Side-chain replacements in an antibody Fv directed at a nuclear transport factor 2 family protein

The surface covered by the antibody combined a helical stretch of mixed charged and nonpolar side chains with an adjoining hydrophobic patch, built from loops, strands and further helical residues. It belonged to a nuclear transport factor 2 family protein from Alphaproteobacteria. All structures and changes in binding described here were computed, and none was measured.

Target sequence: MSNTDPLPALTTLLRNSLGDLLDPADSFPEMCAEDVVFEAPYAPAGSNFLKGRTAVADYLPVVREHYDIQELVETALYRTTDPEVVILEFETRNSTGRKTGLPYDQRYINVIRVRNGKIVDYRDYWNPVVALSAVGGTDGMPDAVKGRTA

Starting Fv: VH: QVQLQQSGPRLVRPSQTLSLTCAISGDSVSKNGRLLSWIRQSPSRGLEWLGRTTLLFLWIDDYAVSVKSRITVNPDTSRNQFTLQLNSVTPEDTALYYCARRMSTPGRPGFAFDYWGQGTLVTVSS VL: QSALTQPASVSGSPGQSITISCTGTSSDIGKNDYVSWYQQHPDKAPKVLLYEVSKRPSGVSSRFSGSKSGNTASLTISGLQAEDQADYHCSSFVYGVPYVFGGGTKLTVL

Predicted starting complex, target first:
């Protein structure tokens, strides 16, 4: 139960996928520059941005409180013509909404800028309906939207 | 100094909707709304946590099983408020209602409620 | 939702020590150290006394101490004072589970 890394699956994924681009780090916030900008462009509510390493560090425990993410598996890695920028596709495995036990079968695309061994920009694309469905938050939506089966 | 100020009616008829508001000063609903919960207290059930919602990137509702079919908790970031709606009330919903804030520990959130509103006694009767 | 079991009442004389128990299961109290205690005077909101079993927030007297063994948490009040007369509640948090409170204990200072 004691764990200083709020989201170990992400830490493992990024170490493996980004390799030598990153300085050694024990958690995602530690991989980030102090002034990192984290964006979730398809977030349905509130601000789409977290600015600064501290804001990122405060967000990840929220994910742990609501989602039991067991594994994140790379499905593609794209080097871009900008040597600082990579695009990473990945998905959850064996993961659930923590309260509900419902499947959390999410596919991600992240656009990541790394400079001097640190993440300076992190753009996190995911399906908000999938995220809400796993925590039981789609009650009241049309049947065509909710209840998608893997 | 964090303060939670509650408002709302004290008498609600059976089958109607109970609505309560918690206004926050010294903290931000847009930043820390996930720390806010509704809790009620009655002689027969003692303290009973009702629910919360997380407002960061998406709605994540977390409600007690006993009320989850009837409860809605809404943040209102523009007014820095946090509301409770409980539909289809019965006399068993008569209770002292509190909004409360969970401890804010940098990097390791606490799970005790360190700030409470003043309480609103709601009576459900005809 | 399950409730945590507390004695309905306890009493003590000024200067004595008393202990209030809070018993749950391996799924709540026994699961982790996210156990809290609250003091509640009449017509007042609860006030946190302890969190994480034994930690005191700033401003809480060292006369209040806590411990846990197995599925039972304990609040000990030493040097009992008249103003300690109040209701005391325990609570347990587990990720993905609604908060659970004890039924409350009325402490009478004789």
């Amino acid at each position: 139960m004691s764990n200083t890394d709020p989201l170990p699956a992400l830490t493992t994924l990024l170490r493996n996928s980004l390799g030598d681009l990153l300085d050694p780090a024990d958690s995602f916030p530690e991989m980030c520059a102090e002034d990192v900008v984290f964006e979730a462009p398809y977030a349905p509510a509130g601000s789409n941005f977290l600015k600064g390493r501290t804001a990122v560090a405060d967000y990840l425990p929220v994910v742990r409180e609501h989602y039991d993410i067991q594994e994140l598996v790379e499905t593609a890695l794209y080097r871009t013509t900008d040597p600082e920028v990579v695009i990473l596709e990945f998905e959850t495995r064996n993961s659930t909404g923590r309260k509900t036990g419902l499947p959390y079968d999410q596919r991600y695309i992240n656009v990541i800028r790394v400079r001097n061994g640190k993440i300076v920009d992190y753009r996190d694309y995911w399906n908000p309906v999938v995220a809400l469905s796993a925590v039981g938050g789609t009650d009241g939506m049309p049947d065509a939207v909710k209840g998608r089966t893997a | 100094q964090v303060q939670l100020q509650q408002s709302g009616p004290r008498l609600v008829r059976p089958s109607q909707t109970l609505s309560l508001t918690c206004a926050i000063s010294g903290d931000s609903v847009s930043k820390n709304g996930r720390l806010l919960s509704w809790i009620r207290q009655s002689p027969s059930r003692g303290l009973e946590w009702l629910g919360r919602t997380t407002l960061l990137f998406l709605w994540i509702d977390d409600y007690a099983v006993s009320v989850k079919s009837r409860i809605t908790v809404n943040p209102d970031t523009s007014r820095n408020q946090f509301t409770l709606q409980l539909n289809s009330v019965t006399p068993e919903d008569t209770a002292l209602y509190y909004c409360a804030r969970r401890m804010s520990t940098p990097g390791r959130p606490g799970f005790a409620f360190d700030y409470w509103g003043q309480g609103t006694l709601v009576t459900v009767s005809s | 939702q399950s409730a945590l079991t507390q004695p309905a009442s306890v009493s003590g004389s000024p200067g004595q020590s008393i202990t209030i128990s809070c018993t749950g299961t391996s799924s709540d109290i026994g699961k982790n150290d996210y156990v809290s205690w609250y003091q509640q005077h009449p017509d007042k909101a609860p006030k946190v006394l302890l969190y994480e079993v034994s930690k005191r927030p700033s401003g809480v007297s060292s006369r209040f101490s806590g411990s846990k063994s197995g599925n039972t948490a304990s609040l000990t009040i030493s040097g009992l004072q008249a103003e300690d007369q109040a209701d005391y509640h325990c609570s347990s948090f587990v990720y993905g589970v609604p908060y659970v409170f004890g039924g409350g204990t009325k402490l009478t200072v004789l």

Binder residues carry the prefix H: for the heavy chain or L: for the light chain, and target residues have no prefix. Numbering is sequential along each chain and follows no antibody scheme. Each trial was built on and compared with the baseline, meaning the best design up to that point.

In trial 1, H:Ile60 to Thr underperformed the starting design in silico. The isoleucine, in CDR-H2, had rested against target His66, whereas the variant could not be placed on the target with confidence. Threonine keeps the branched shape but is smaller and carries a hydroxyl, which suggested that polarity was unwelcome at this contact.

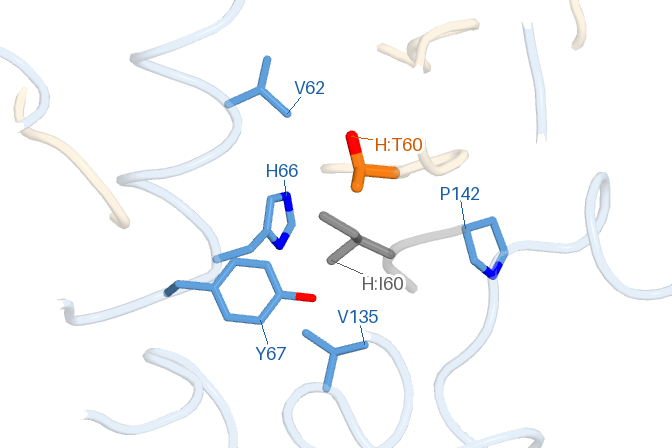
H:Ile60 to Thr, with the old side chain in gray, the new one in orange and target residues, including Val62, His66, Tyr67 and Val135, in blue. Only one of the repeated predictions is pictured each time, with dashes for its possible hydrogen bonds; the discussion ignores those that don't recur across predictions.

Trial 2 changed H:Leu56 to Lys, and predicted binding was weaker. This CDR-H2 leucine had lain against target Leu50 and Tyr59. No reliable arrangement emerged for the lysine variant, but the cost of burying a charge between aliphatic and aromatic neighbors was a likely cause.

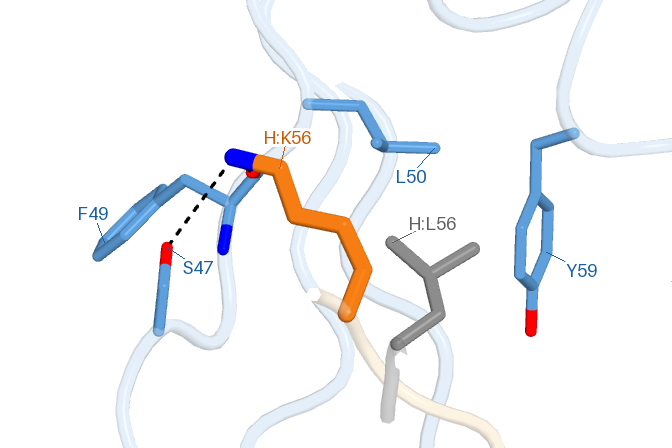
H:Leu56 to Lys, with target Ser47, Phe49, Leu50 and Tyr59.

For L:Lys31 to Phe in trial 3, the predicted effect was neutral. Neither side chain made a persistent target contact from this CDR-L1 position, consistent with its tolerance of such different chemistry. A salt bridge appeared elsewhere, between H:Arg34 and target Asp58, without evident benefit, and the replacement was not kept.

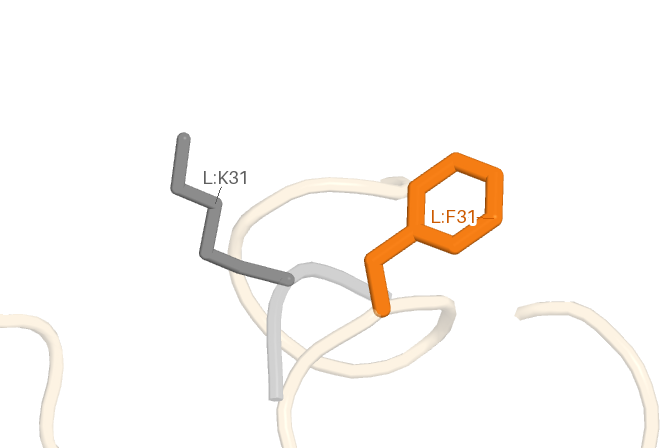
L:Lys31 to Phe, with the old binder overlaid on the new pose and no target residue near enough to draw.

In trial 4, H:Pro109 to Leu was predicted to diminish binding. The proline, in CDR-H3, had met target Pro61, and the position of the variant on the target was uncertain. A longer nonpolar side chain may have been a poor match for this part of the helix, where charged residues lie near Pro61.

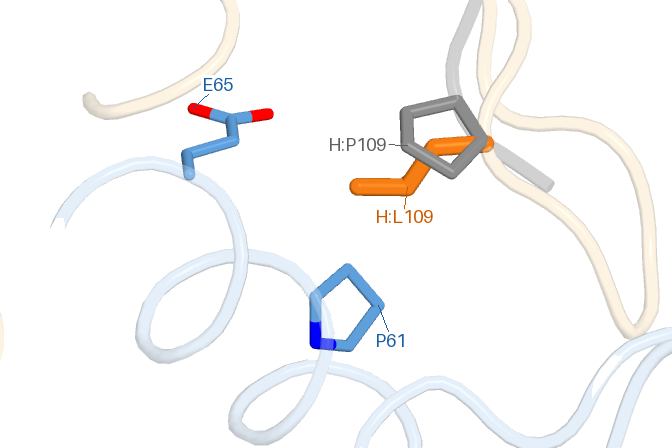
H:Pro109 to Leu, beside target Pro61 and Glu65.

The predicted effect of H:Phe57 to Arg, in trial 5, was negative. The CDR-H2 phenylalanine had nestled among target Phe38, Ala40, Ala43, Ser47 through Leu50, Tyr59 and Trp126, with a hydrogen bond between its backbone and that of Ala45. The arginine variant gave no dependable model of the complex. This largely nonpolar pocket probably offered little compensation for stripping water from a charged group.

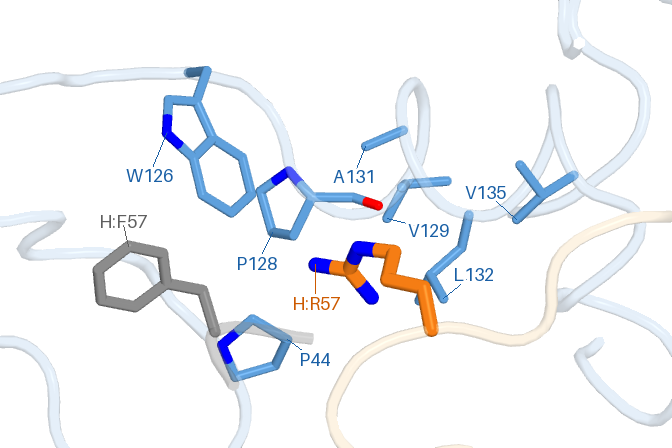
H:Phe57 to Arg, with the variant overlaid on the earlier pose, near target Pro44, Trp126, Leu132 and Val135.

Trial 6, H:Ile60 to Val, left predicted binding about the same. Valine preserved the contact with target His66, and H:Arg34 gained a salt bridge to Asp58. Because valine is close to threonine in shape, the comparison pointed to the hydroxyl, more than the smaller size, as the problem in trial 1. Isoleucine stayed in the baseline.

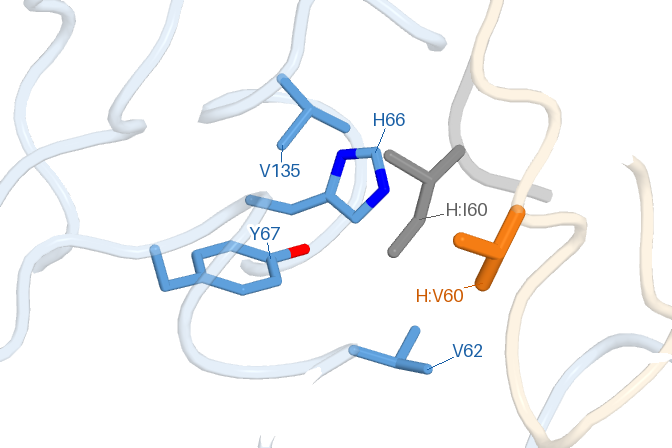
H:Ile60 to Val, with target Val62, His66, Tyr67 and Val135.

With L:Gly96 to Val in trial 7, predicted binding was weaker. The CDR-L3 glycine had only grazed target Glu65, Arg98 and Lys99, and the variant had no well-defined placement. A branched side chain may have crowded the target or strained the loop, which also held L:Tyr95 against Arg64, Glu65 and Arg98.

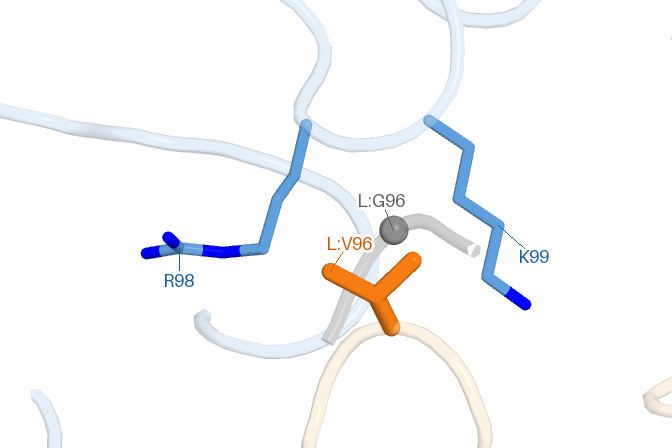
L:Gly96 to Val, near target Arg98 and Lys99.

In trial 8, H:Pro109 to Asp outperformed the baseline in silico by a wide margin. The nonpolar contact with target Pro61 gave way to a salt bridge with Arg64, and the Fv shifted on the target. H:Lys31 now paired with Asp58, H:Leu56 reached Val62, and the backbone of H:Asp61 formed a hydrogen bond to Lys99. Given the leucine result, the gain probably came from the complementary charge and the accompanying shift, and not simply from removing proline. This variant became the baseline.

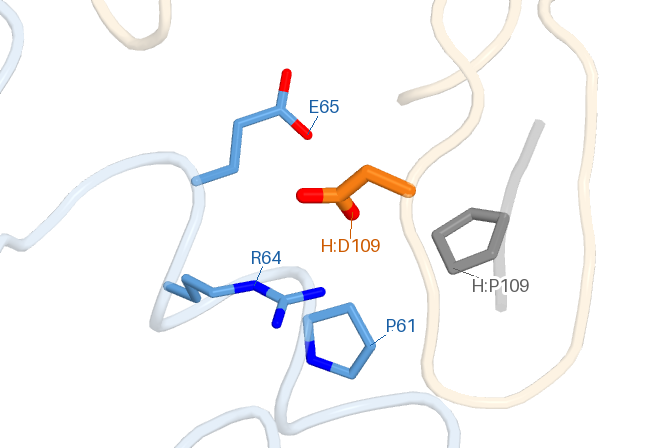
H:Pro109 to Asp, with target Pro61, Arg64 and Glu65.

Trial 9 changed H:Ile60 to Leu, with a strongly negative predicted effect. In the new baseline the isoleucine touched both target His66 and Val135, while the leucine variant could not be positioned reliably. The two residues match in size and are similarly hydrophobic, so branching next to the backbone, which valine also provides, appeared to matter.

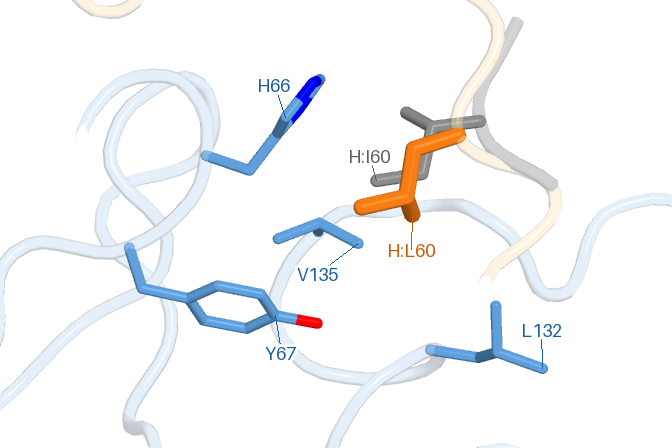
H:Ile60 to Leu, among target His66, Tyr67, Leu132 and Val135.

H:Arg102 to Ser, in trial 10, was predicted to diminish binding. The CDR-H3 arginine had formed a salt bridge with target Glu65, and the short serine made no lasting contact. The Fv moved, and the bridges from H:Lys31 to Asp58 and from H:Arg34 to Glu65 were also lost. New packing, including H:Asn32 against Leu50 and H:Leu56 against Val63, apparently did not make up for the missing charge pairs.

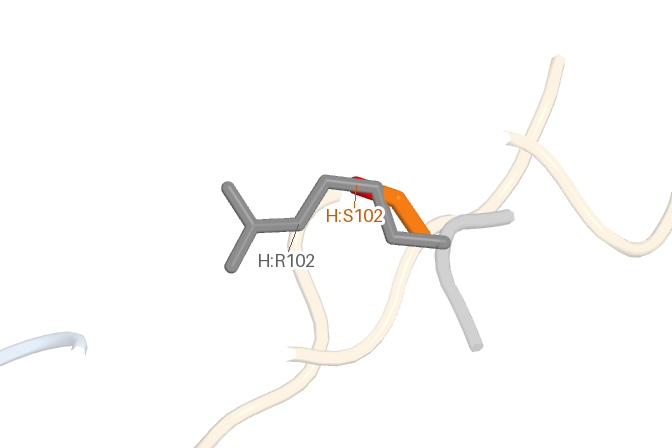
H:Arg102 to Ser, with the old binder overlaid on the new pose and no target residue within drawing range.

In trial 11, H:Leu36 to Trp was predicted to boost binding. Neither residue held a steady contact with the target from this CDR-H1 site, but the Fv settled differently. H:Asn32 met Leu50, H:Arg52 hydrogen-bonded to His66, and H:Arg34 left Val62 and Glu65 to replace H:Lys31 as a partner of Asp58. The larger ring may have acted indirectly by repositioning nearby loops, although the contacts did not establish this. The replacement was carried forward.

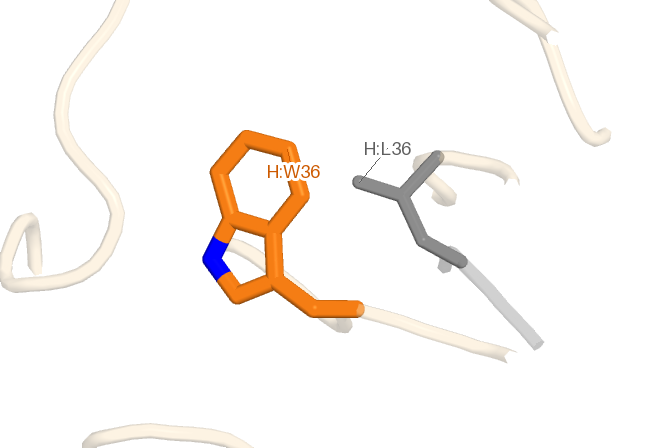
H:Leu36 to Trp, with no target residue close enough to be shown.

Predicted binding was far weaker after H:Ile60 to Trp in trial 12. The tryptophan kept target His66 but traded Val135 for Val62 and Val63, and H:Leu56 lost its own contact with Val63. H:Ser104 also left Pro61 and Glu65 for a hydrogen bond to the backbone of Asp58. The bulky ring seemed to gain its contacts at the expense of other binder residues, again consistent with a preference for a compact, nonpolar, beta-branched side chain.

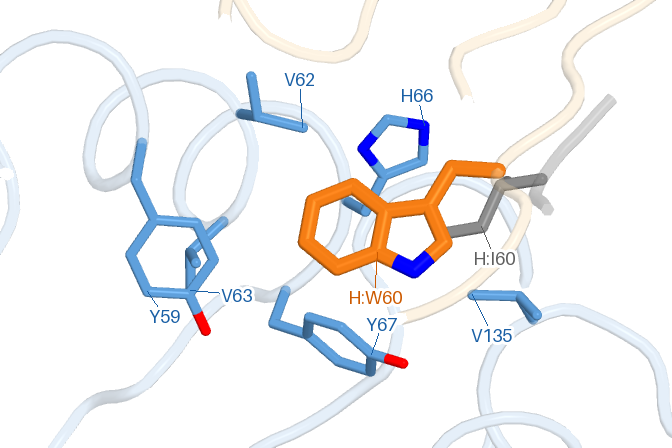
H:Ile60 to Trp, with target residues including Val62, Val63, His66 and Val135.

Trial 13 changed H:Arg52 to Glu, and the predicted effect was positive. The CDR-H2 arginine had made a salt bridge with target Glu65 and a hydrogen bond to His66. Glutamate gave up both and placed a negative charge near Glu65, so its own contacts did not explain the outcome. H:Thr54 did come to rest against Val62 and His66, possibly because removing the long arginine allowed a closer fit. The variant became the baseline.

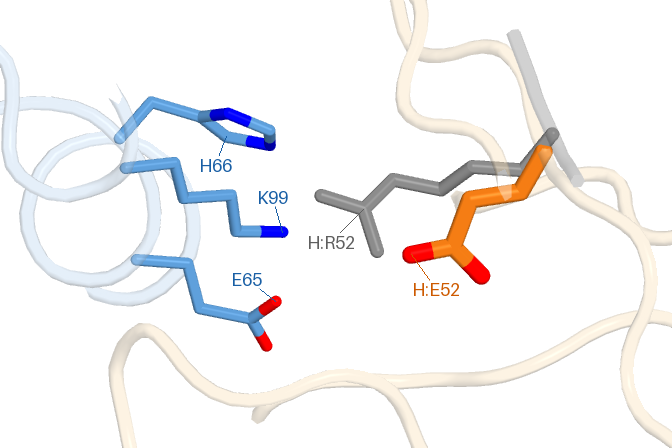
H:Arg52 to Glu, near target Glu65, His66 and Lys99.

In trial 14, H:Ser104 to Thr performed on a par with the baseline in silico. The CDR-H3 serine had touched target Pro61 and hydrogen-bonded to Glu65, whereas threonine leaned on Val62. H:Leu35 and H:Thr54 lost their contacts with Val62, and H:Leu56 exchanged His66 for Tyr67. These changes appeared to cancel out, and serine was retained.

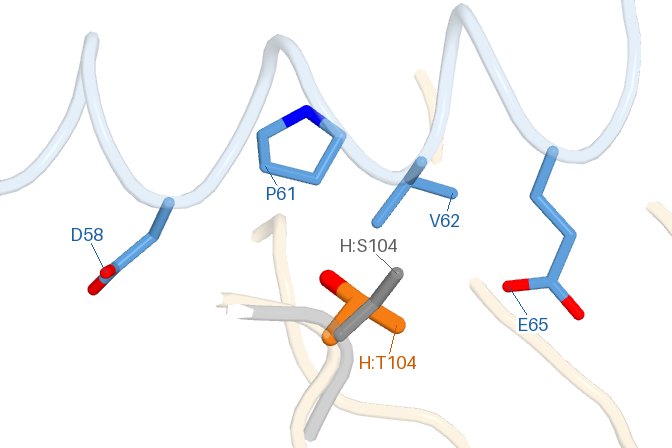
H:Ser104 to Thr, with target Asp58, Pro61, Val62 and Glu65.

H:Phe57 to His underperformed in silico in trial 15. Histidine kept the backbone hydrogen bond to target Ala45 and the contact with Trp126, and it both touched and hydrogen-bonded to Tyr67. However, it no longer reached Phe38, Ala40, Ala43, Asn48, Leu50 or Tyr59, and H:Leu35, H:Thr54 and H:Leu55 lost contacts too. Together with the arginine result, this suggested that nonpolar filling of the pocket was worth more than an added polar interaction.

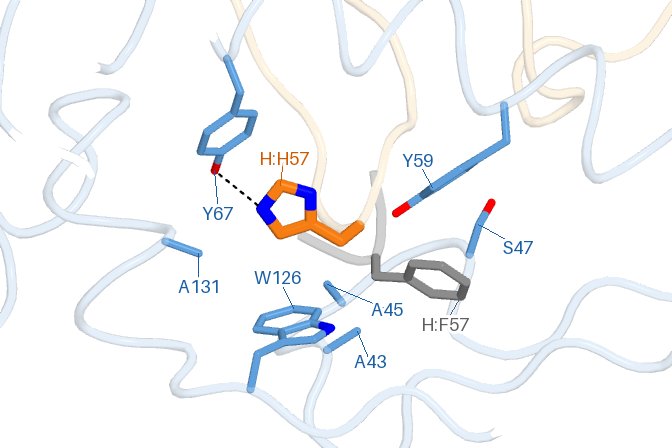
H:Phe57 to His, with target residues including Ala45, Tyr59, Tyr67 and Trp126.

Trial 16, H:Leu35 to Ser, had essentially no predicted effect. The CDR-H1 leucine had touched target Val62, and serine found no regular partner. H:Thr54 and H:Leu55 also lost packing, while the backbone of H:Ser30 gained a hydrogen bond to Ser47 and H:Leu56 reached Tyr67. The leucine contact therefore seemed dispensable, and the baseline was unchanged.

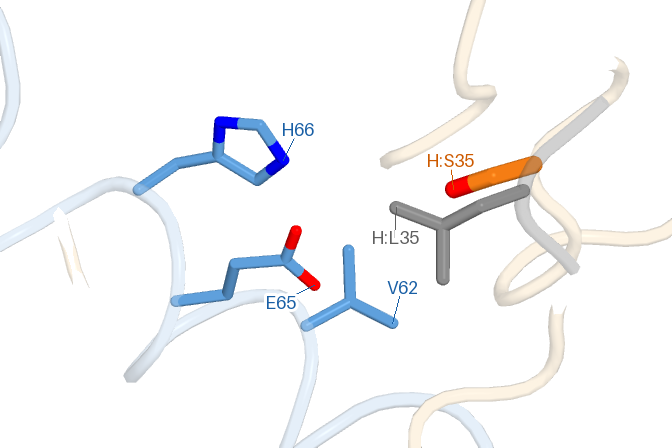
H:Leu35 to Ser, near target Val62, Glu65 and His66.

The best design overall was that of trial 13, which combined H:Pro109 to Asp, H:Leu36 to Trp and H:Arg52 to Glu. Its predicted binding was far stronger than that of the starting Fv, and its interface was modelled with confidence.

Final Fv: VH: QVQLQQSGPRLVRPSQTLSLTCAISGDSVSKNGRLWSWIRQSPSRGLEWLGETTLLFLWIDDYAVSVKSRITVNPDTSRNQFTLQLNSVTPEDTALYYCARRMSTPGRDGFAFDYWGQGTLVTVSS VL: QSALTQPASVSGSPGQSITISCTGTSSDIGKNDYVSWYQQHPDKAPKVLLYEVSKRPSGVSSRFSGSKSGNTASLTISGLQAEDQADYHCSSFVYGVPYVFGGGTKLTVL

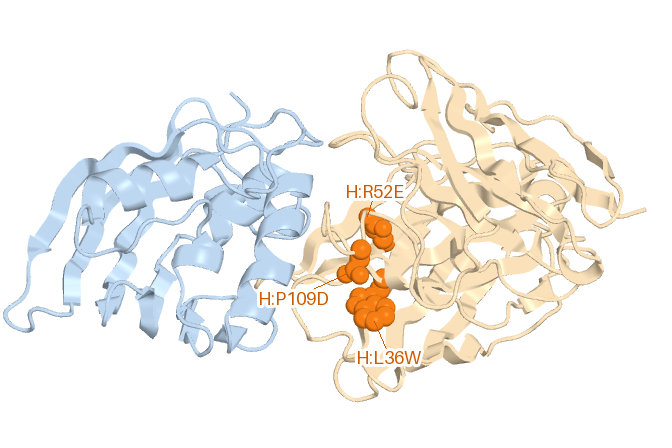
The whole final complex, with the target in pale blue, the binder in pale orange and the side chains that differ from the start as orange spheres.

For this target, the predictions favored a hydrophobic CDR-H2 core. They preferred phenylalanine at H:57 in the pocket lined by Phe38, Leu50, Tyr59 and Trp126, a nonpolar residue such as leucine at H:56, and isoleucine or valine at H:60 against His66. Around this core they favored charges complementary to the target helix, with H:Asp109 introduced opposite Arg64 and H:Arg102 paired with Glu65, although the aspartate's bridge was not among the final contacts. The final model also placed H:Arg34 and H:Arg108 at Asp58, H:Asp62 at Lys99, H:Leu58 against Pro44, Trp126 and Leu132, and L:Tyr95 against Arg64, Glu65 and Arg98, but these positions were never varied.

Tryptophan at H:36 and glutamate at H:52 were also preferred, apparently for indirect reasons, while L:31, H:35 and H:104 tolerated the replacements tried. The predictions argued against charged or polar side chains in the hydrophobic core, leucine or tryptophan at H:60, leucine at H:109, loss of the arginine at H:102, and added bulk at L:Gly96.